# Nanobody edits against a STAS/SEC14 domain-containing protein

The target was a STAS/SEC14 domain-containing protein from Pontibacter korlensis.

Target sequence: MLPSETTLSYHLDLARRTIFSGWRSQTESEAYRGGMLQVADLISKNHIEYWLYNASKFTAPDLSDQAWTLEVLGPLLAETELKKIAVLVPEDVFLQAVAEGVRSKAENIFYGKIIMENFLDQQSAEDWLLSGS

Starting nanobody, numbered sequentially along the chain: QVQLQESGGGLVQAGGSLRLSCTYSGQTSGIIALGWFRQAPGKERETVATIEVADGSTQYADAVKGRFTISRDNAKDTVYLEMNSLKPEDTAVYYCASKSRVSPREYEYNWGQGTQVTVSS

Computed backbone of the complex, before any changes:
Amino acid sequence: MLPSETTLSYHLDLARRTIFSGWRSQTESEAYRGGMLQVADLISKNHIEYWLYNASKFTAPDLSDQAWTLEVLGPLLAETELKKIAVLVPEDVFLQAVAEGVRSKAENIFYGKIIMENFLDQQSAEDWLLSGS
Amino acid sequence: QVQLQESGGGLVQAGGSLRLSCTYSGQTSGIIALGWFRQAPGKERETVATIEVADGSTQYADAVKGRFTISRDNAKDTVYLEMNSLKPEDTAVYYCASKSRVSPREYEYNWGQGTQVTVSS
């Protein structure tokens, strides 16, 4: 089965140095990792400082993808100009627990360079992310 | 539907221990995750600990790591929270919750009534 190269959805607001990203459809491991690497590349090339990641309709990445995110994606992001990540999480309290675990472990990778916060609604995430930009 | 009943809450002095139990019943074959959540007065409900049924993997809030342990006894349809080195900040109503797959893309979430844990200084 061919991976879907177009499952990533994103929008750039270059005036605010912000990227918004999410998924057009349910995403398998290969497409997840490819999409996240594309976002990291966009962040680096466009000098993005703020990232709103809409994971509200995403089923949690498996343990292998969680490890990949922390061990591969995290260090790549730490080399960019990124300052804040707002994550829009699902209303599923169990998926929220997974997301909090990832956020907590990311502190060991970012060393205060990038601040990551989880949110249940779009407006709160945007207000936090952009009010100080 | 899954029915959840918590027990084991109470008053304990700081530094003490408690074990909470949550017995689940009903349509339990679909349960894929179980967890403990808590709500202190004036605060939002927060995760304490969760366990995945398939592989036994666990997640803990930072505030409880090393002090609390979630476990499951499949034979007794019970999930436990062992709470050690309790602090006044752990005072809250503790809720048991389940996540069940009811169809390929549909999930059901069930909550217990809660049990009060009070830690005195």

All structures and outcomes here were predicted by computation, and none came from an assay.

## L to G at position 34, T to N at 50, S to N at 98, Y to F at 109

This candidate ranked far lower than the starting design and had no reliable pose. Originally, binder T50 and Y109 had rested against target F94, which L34 and S98 only grazed. Y109 had also hydrogen-bonded to target D92. Phenylalanine lacks the hydroxyl for such a bond, but any of the four edits could have contributed.

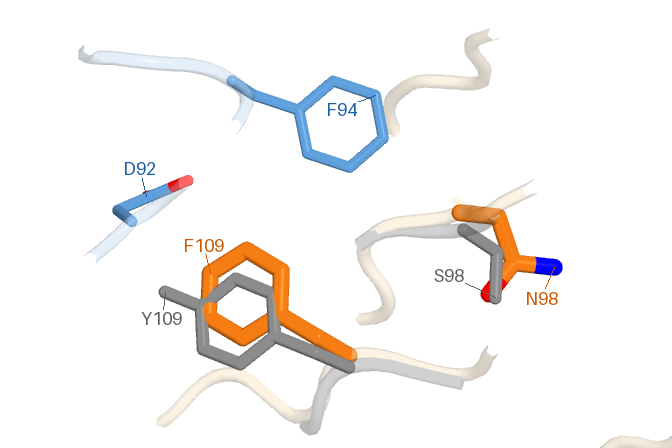
Y to F at position 109 and S to N at 98, laid onto the earlier pose near target D92 and F94, with old side chains gray, new ones orange and target residues blue. Only one of the repeated predictions is pictured each time, with dashes for its possible hydrogen bonds; some don't hold up in repeat predictions, and the text doesn't count them.

## A to W at position 33, L to M at 34, E to K at 108, Y to I at 109

Predicted affinity was much lower, and the complex could not be modelled with confidence. Binder A33 in CDR1 had touched target F94, so tryptophan may have crowded it. Isoleucine gave up the side-chain polarity of binder Y109, while E108 had no consistent contact to lose.

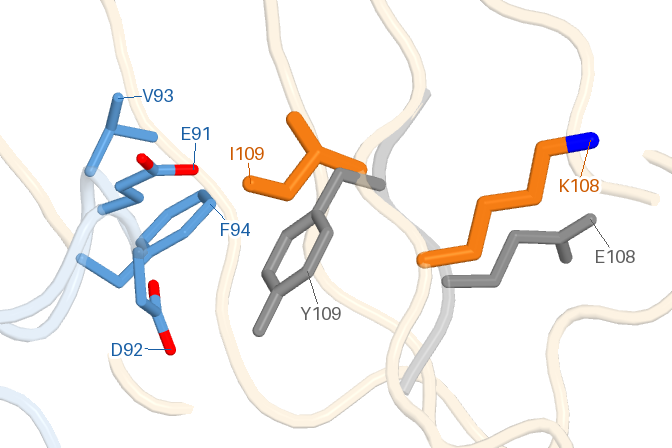
Y to I at position 109 and E to K at 108, overlaid on the earlier pose beside target D92 to F94.

## L to I at position 34, K to W at 99, Y to V at 109

By the score this candidate was far inferior, with no trustworthy pose. Binder K99 in CDR3 had formed a salt bridge with target D92 and leaned on F94. Replacing it along with Y109 removed both polar partners of D92, a plausible cost.

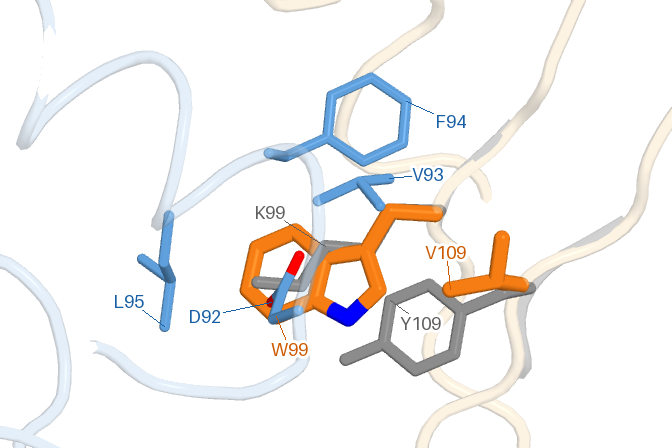
K to W at position 99 and Y to V at 109, placed on the earlier pose by target D92 to L95.

## L to I at position 34, T to Q at 50, Y to K at 109

The candidate ranked far lower, and its placement was uncertain. Lysine could in principle have paired with target D92, but two binder neighbors of target F94 changed with it. Every candidate so far had altered both L34 and Y109, leaving their effects entangled.

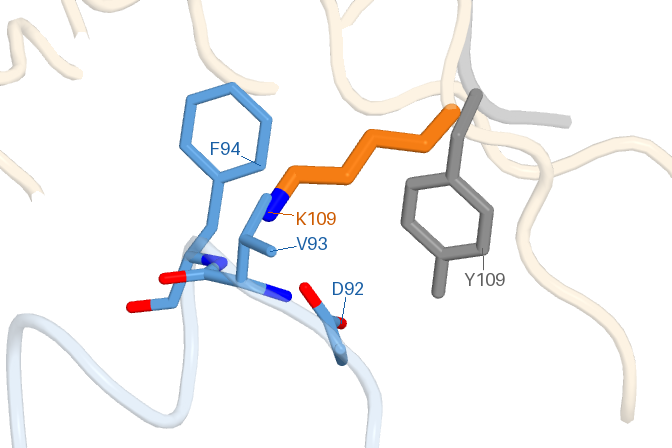
Y to K at position 109, superimposed on the earlier pose near target D92, V93 and F94.

## S to Y at position 57, Y to N at 109

Predicted affinity was higher, making this the best design so far. Binder N109 kept the hydrogen bond to target D92 and added one to the backbone of V93, though it no longer packed against F94. In CDR2, Y57 met target L63 as serine had. An unfavorable approach between binder D62 and target E107, both acidic, also disappeared. The extra bond may have helped, but neither edit was tested alone.

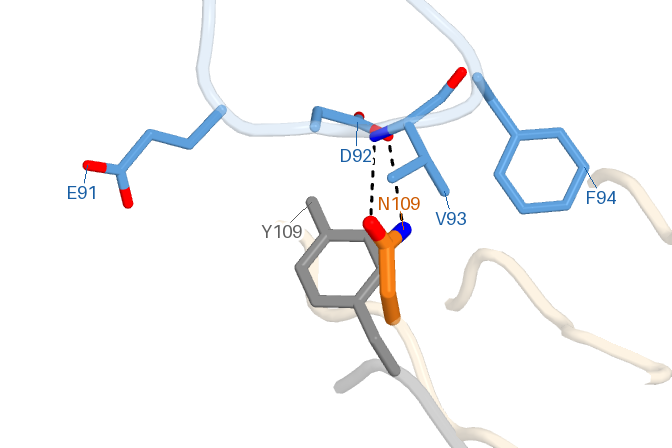
Y to N at position 109, with target E91 to F94.

## K to L at position 99, R to K at 105

This pair ranked lower than the best design so far. Binder L99 traded the salt bridge with target D92 for nonpolar contact with F94 and L95, and binder K105 formed a salt bridge with target E28. The pose shifted, bringing binder E52, D55 and Y57 to target K105. Binder T50 left target F94, Y57 left target L63, and binder D62 lost its hydrogen bond to target S104. The gains apparently did not cover the losses.

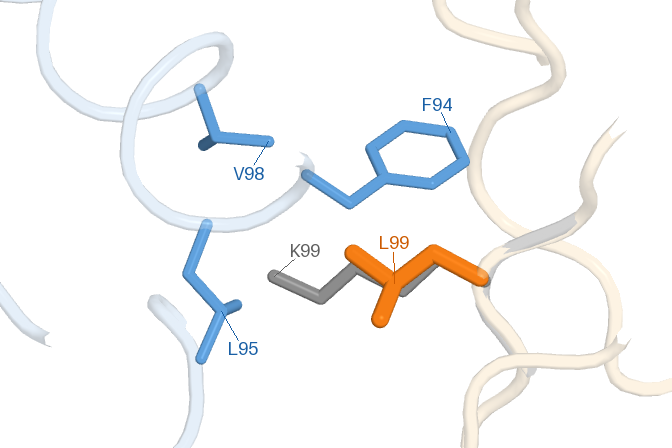
K to L at position 99 near target F94, L95 and V98, with the old binder laid onto the new pose.

## A to Y at position 33, K to L at 99, N to I at 109

The candidate was superior by the score and became the best design so far. Where alanine had reached only target F94, binder Y33 lay against L63, F94 and V98 and hydrogen-bonded to Q66. Binder L99 met target P61 and F94, and I109 met F94 and L95, replacing the polar links to D92 and V93.

The pose shifted here too. Binder E52 and Y57 engaged target K105, and binder R101 formed a salt bridge with target D62, while the same T50, Y57 and D62 contacts of the binder were lost as before. L99 and I109 had each appeared in a lower-ranked candidate, suggesting that they needed each other or Y33 to cover this hydrophobic patch.

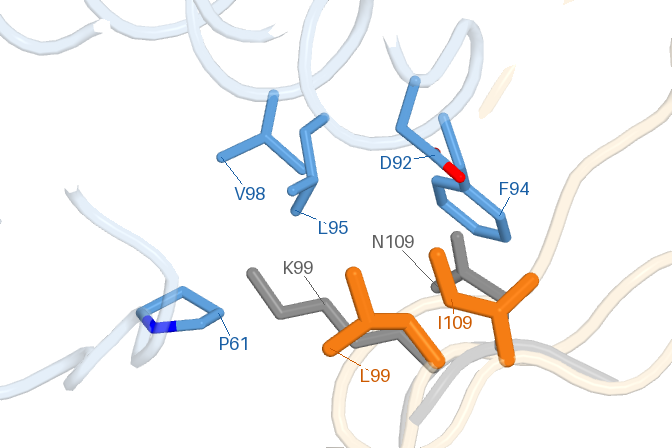
K to L at position 99 and N to I at 109 among target P61, D92, F94 and L95, with the old binder laid onto the new pose.

## Y to L at position 33, R to H at 105, Y to L at 107

Predicted affinity fell far below that of the best design so far. Binder L33 retained only target F94. Binder Y107 had covered target T59 to P61 and L95, whereas leucine reached just A60. H105 made a hydrogen bond to target E28 in place of arginine's salt bridge, and binder R101 lost its bridge to target D62. Thinner packing and weaker charge pairing probably both mattered.

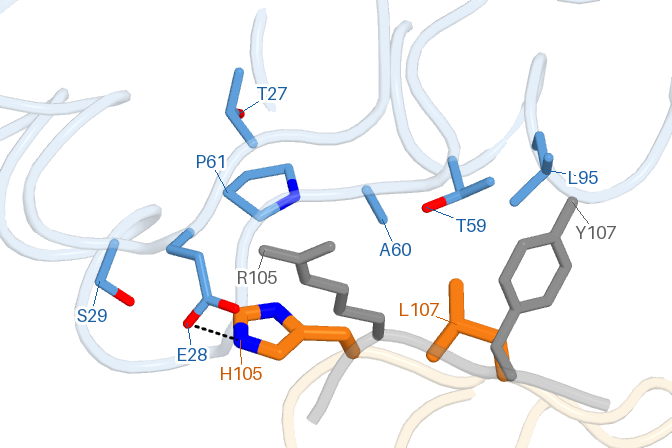
Y to L at position 107 and R to H at 105, near target E28, T59 to P61 and L95.

## Y to E at position 33, E to D at 52, L to Y at 99

These edits ranked lower. Binder Y99 reached target A60, F94 and L95 and hydrogen-bonded to the A60 backbone. Binder D52 kept the salt bridge to target K105, now joined by D55. However, binder E33 lost target L63, Q66 and V98 and put a charge beside F94, which may have outweighed the additions.

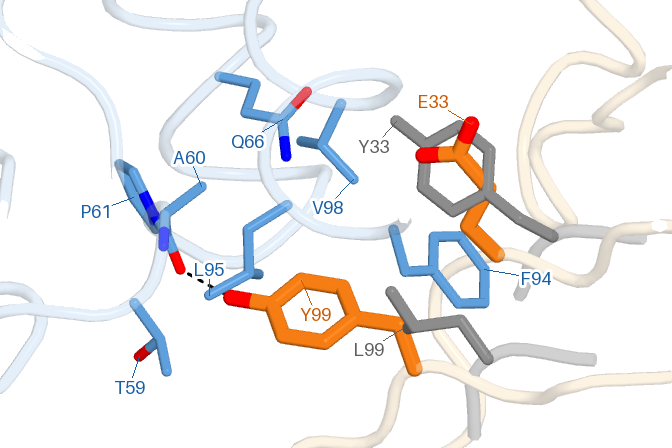
L to Y at position 99 and Y to E at 33, with target A60, Q66, F94, L95 and V98.

## I to F at position 32, A to V at 97

The result was far inferior by the score, without a dependable pose. Binder I32 had sat against target L63, and binder A97 against target F94. Both edits added bulk where there may have been little room.

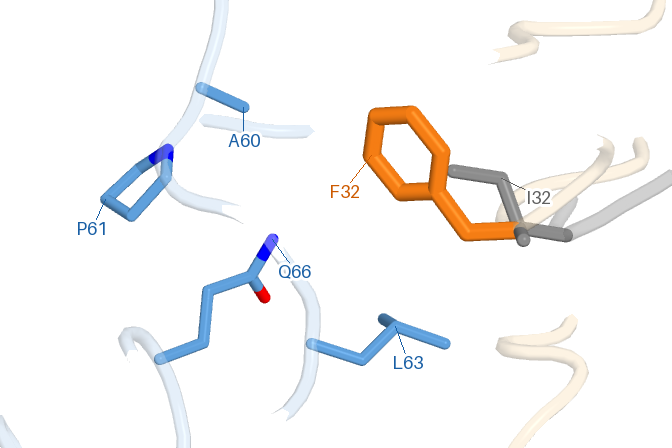
I to F at position 32, near target A60, P61, L63 and Q66.

## Q to S at position 59, L to D at 99, Y to Q at 107, I to K at 109

This candidate ranked much lower and could not be placed reliably. Binder Q59 had only brushed the target, but L99, Y107 and I109 had together covered target P61, F94 and L95. Burying charged groups against that nonpolar surface was probably costly.

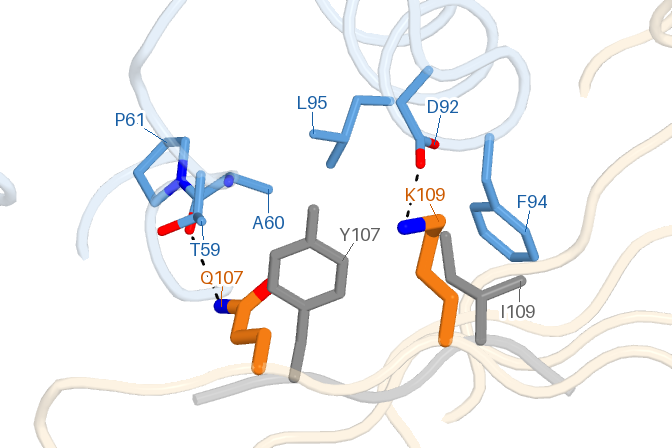
Y to Q at position 107 and I to K at 109, with target T59 to P61, F94 and L95.

## Y to P at position 33, G to S at 35, Y to D at 57, R to K at 101

Predicted affinity was far lower. Binder P33 and S35 touched target F94, but the wider reach of Y33 was gone. Binder D57 and K101 failed to hold target K105 and D62, respectively, despite their complementary charges. As the pose moved, the framework let go too, with binder T47 leaving target A97 and W111 leaving target V93.

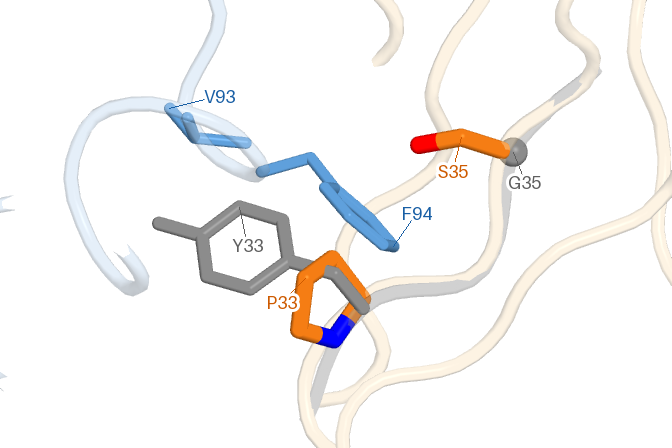
Y to P at position 33 and G to S at 35 by target V93 and F94, with the old binder laid onto the new pose.

## R to F at position 101

The rank was essentially unchanged, and arginine was kept. Binder F101 exchanged the salt bridge with target D62 for packing against P61 and D62, while binder Y107 lost target P61. The trade appeared to be roughly even.

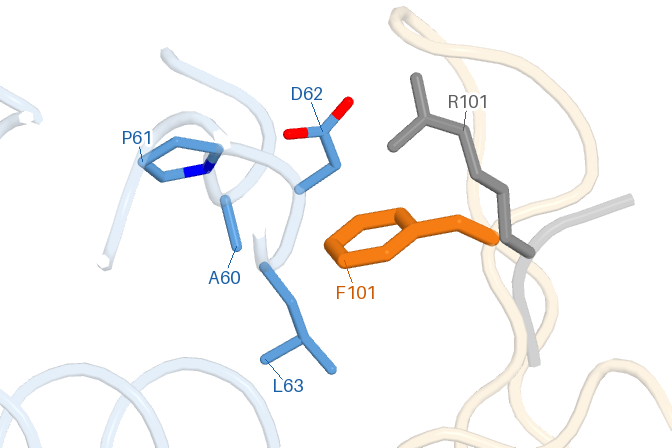
R to F at position 101, with target A60 to L63.

## Y to F at position 57, S to G at 98, R to K at 105, Y to S at 107

Together these ranked higher and gave the new best design so far. Binder F57 stayed against target K105, and G98 still only grazed target F94. Binder K105 touched target E28 without the former salt bridge, and S107 surrendered nearly all of tyrosine's contacts. The contacts did not explain the gain, though evidently neither that bridge nor a large residue at 107 was essential.

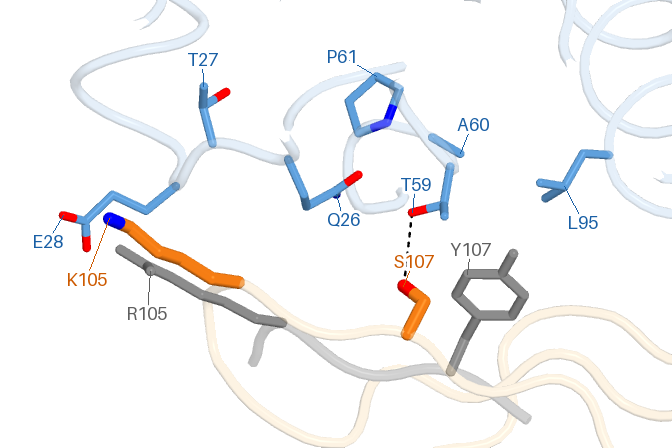
Y to S at position 107 and R to K at 105, near target E28, T59 to P61 and L95.

## R to Y at position 101

Tyrosine was inferior by the score. In the best design so far, binder R101 had hydrogen-bonded to the backbone of target A60 and lain against D62. Y101 bonded to the P61 backbone and packed against P61 and D62. Losing the positive charge may have hurt, but neutral phenylalanine had been tolerated earlier, so the cause remained unclear.

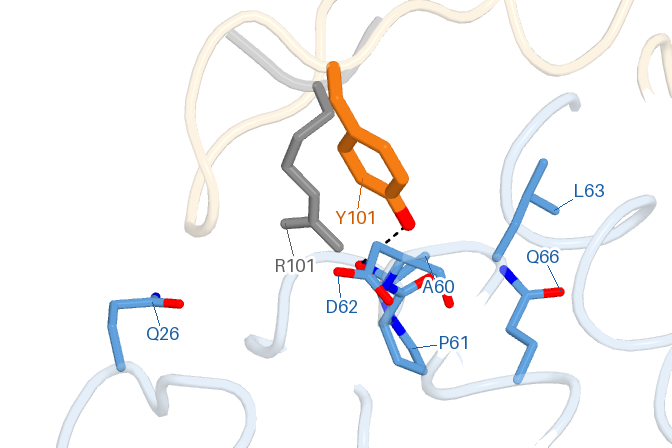
R to Y at position 101, with target A60 to L63 and Q66.

## L to I at position 99

Predicted affinity rose, and the edit was kept. Binder L99 had by now touched only target F94, whereas I99 reached P61 as well. Binder Y33 gained target P61, T50 regained target F94 and E52 met target L63, although Q59 lost target E100. Branching closer to the backbone probably let this hydrophobic cluster fit more snugly.

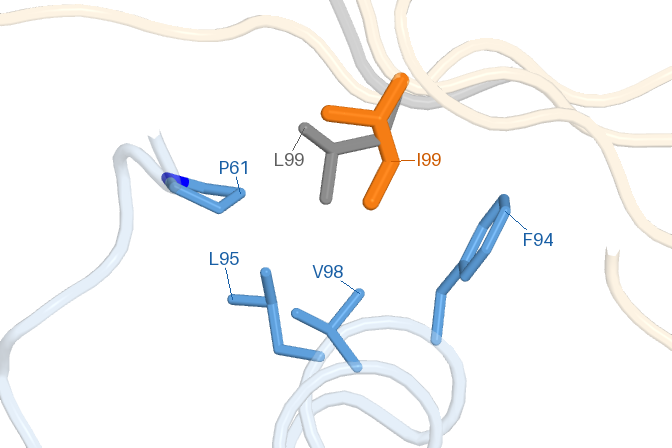
L to I at position 99, with target P61, F94, L95 and V98.

## What the predictions favored

The last candidate was the best overall. It ranked far higher than the start and had a confidently modelled interface, carrying Y33, F57, G98, I99, K105, S107 and I109.

Final sequence: QVQLQESGGGLVQAGGSLRLSCTYSGQTSGIIYLGWFRQAPGKERETVATIEVADGFTQYADAVKGRFTISRDNAKDTVYLEMNSLKPEDTAVYYCAGISRVSPKESEINWGQGTQVTVSS

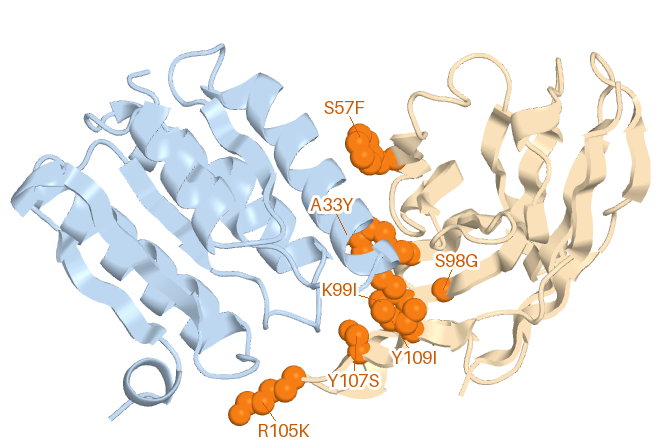
The whole final complex, with the target pale blue, the binder pale orange and side chains that differ from the start as orange spheres.

The predictions favored a largely nonpolar enclosure of target F94, supplied by binder Y33, F37, T50, A97, I99 and I109. Tyrosine at 33 spanned target P61, L63, F94 and V98 while bonding to Q66. At 99, isoleucine beat leucine in a direct comparison. Binder I32 covered target P61 and L63, framework F37 and W111 held target V93, and T47 held target A97.

Around this core, the favored design paired acidic binder E52 and aromatic F57 with target K105, and basic binder R101 with target D62, though phenylalanine also served at 101. Binder Q59 bonded to the backbone of target A97 and G101. Polar links to target D92 proved dispensable.

Once this core had formed, the predictions disfavored replacing binder Y33, adding charges beside target F94, enlarging binder I32 and A97, and placing tyrosine at 101. All but the last came from combined edits, so those cautions were less certain for any single position.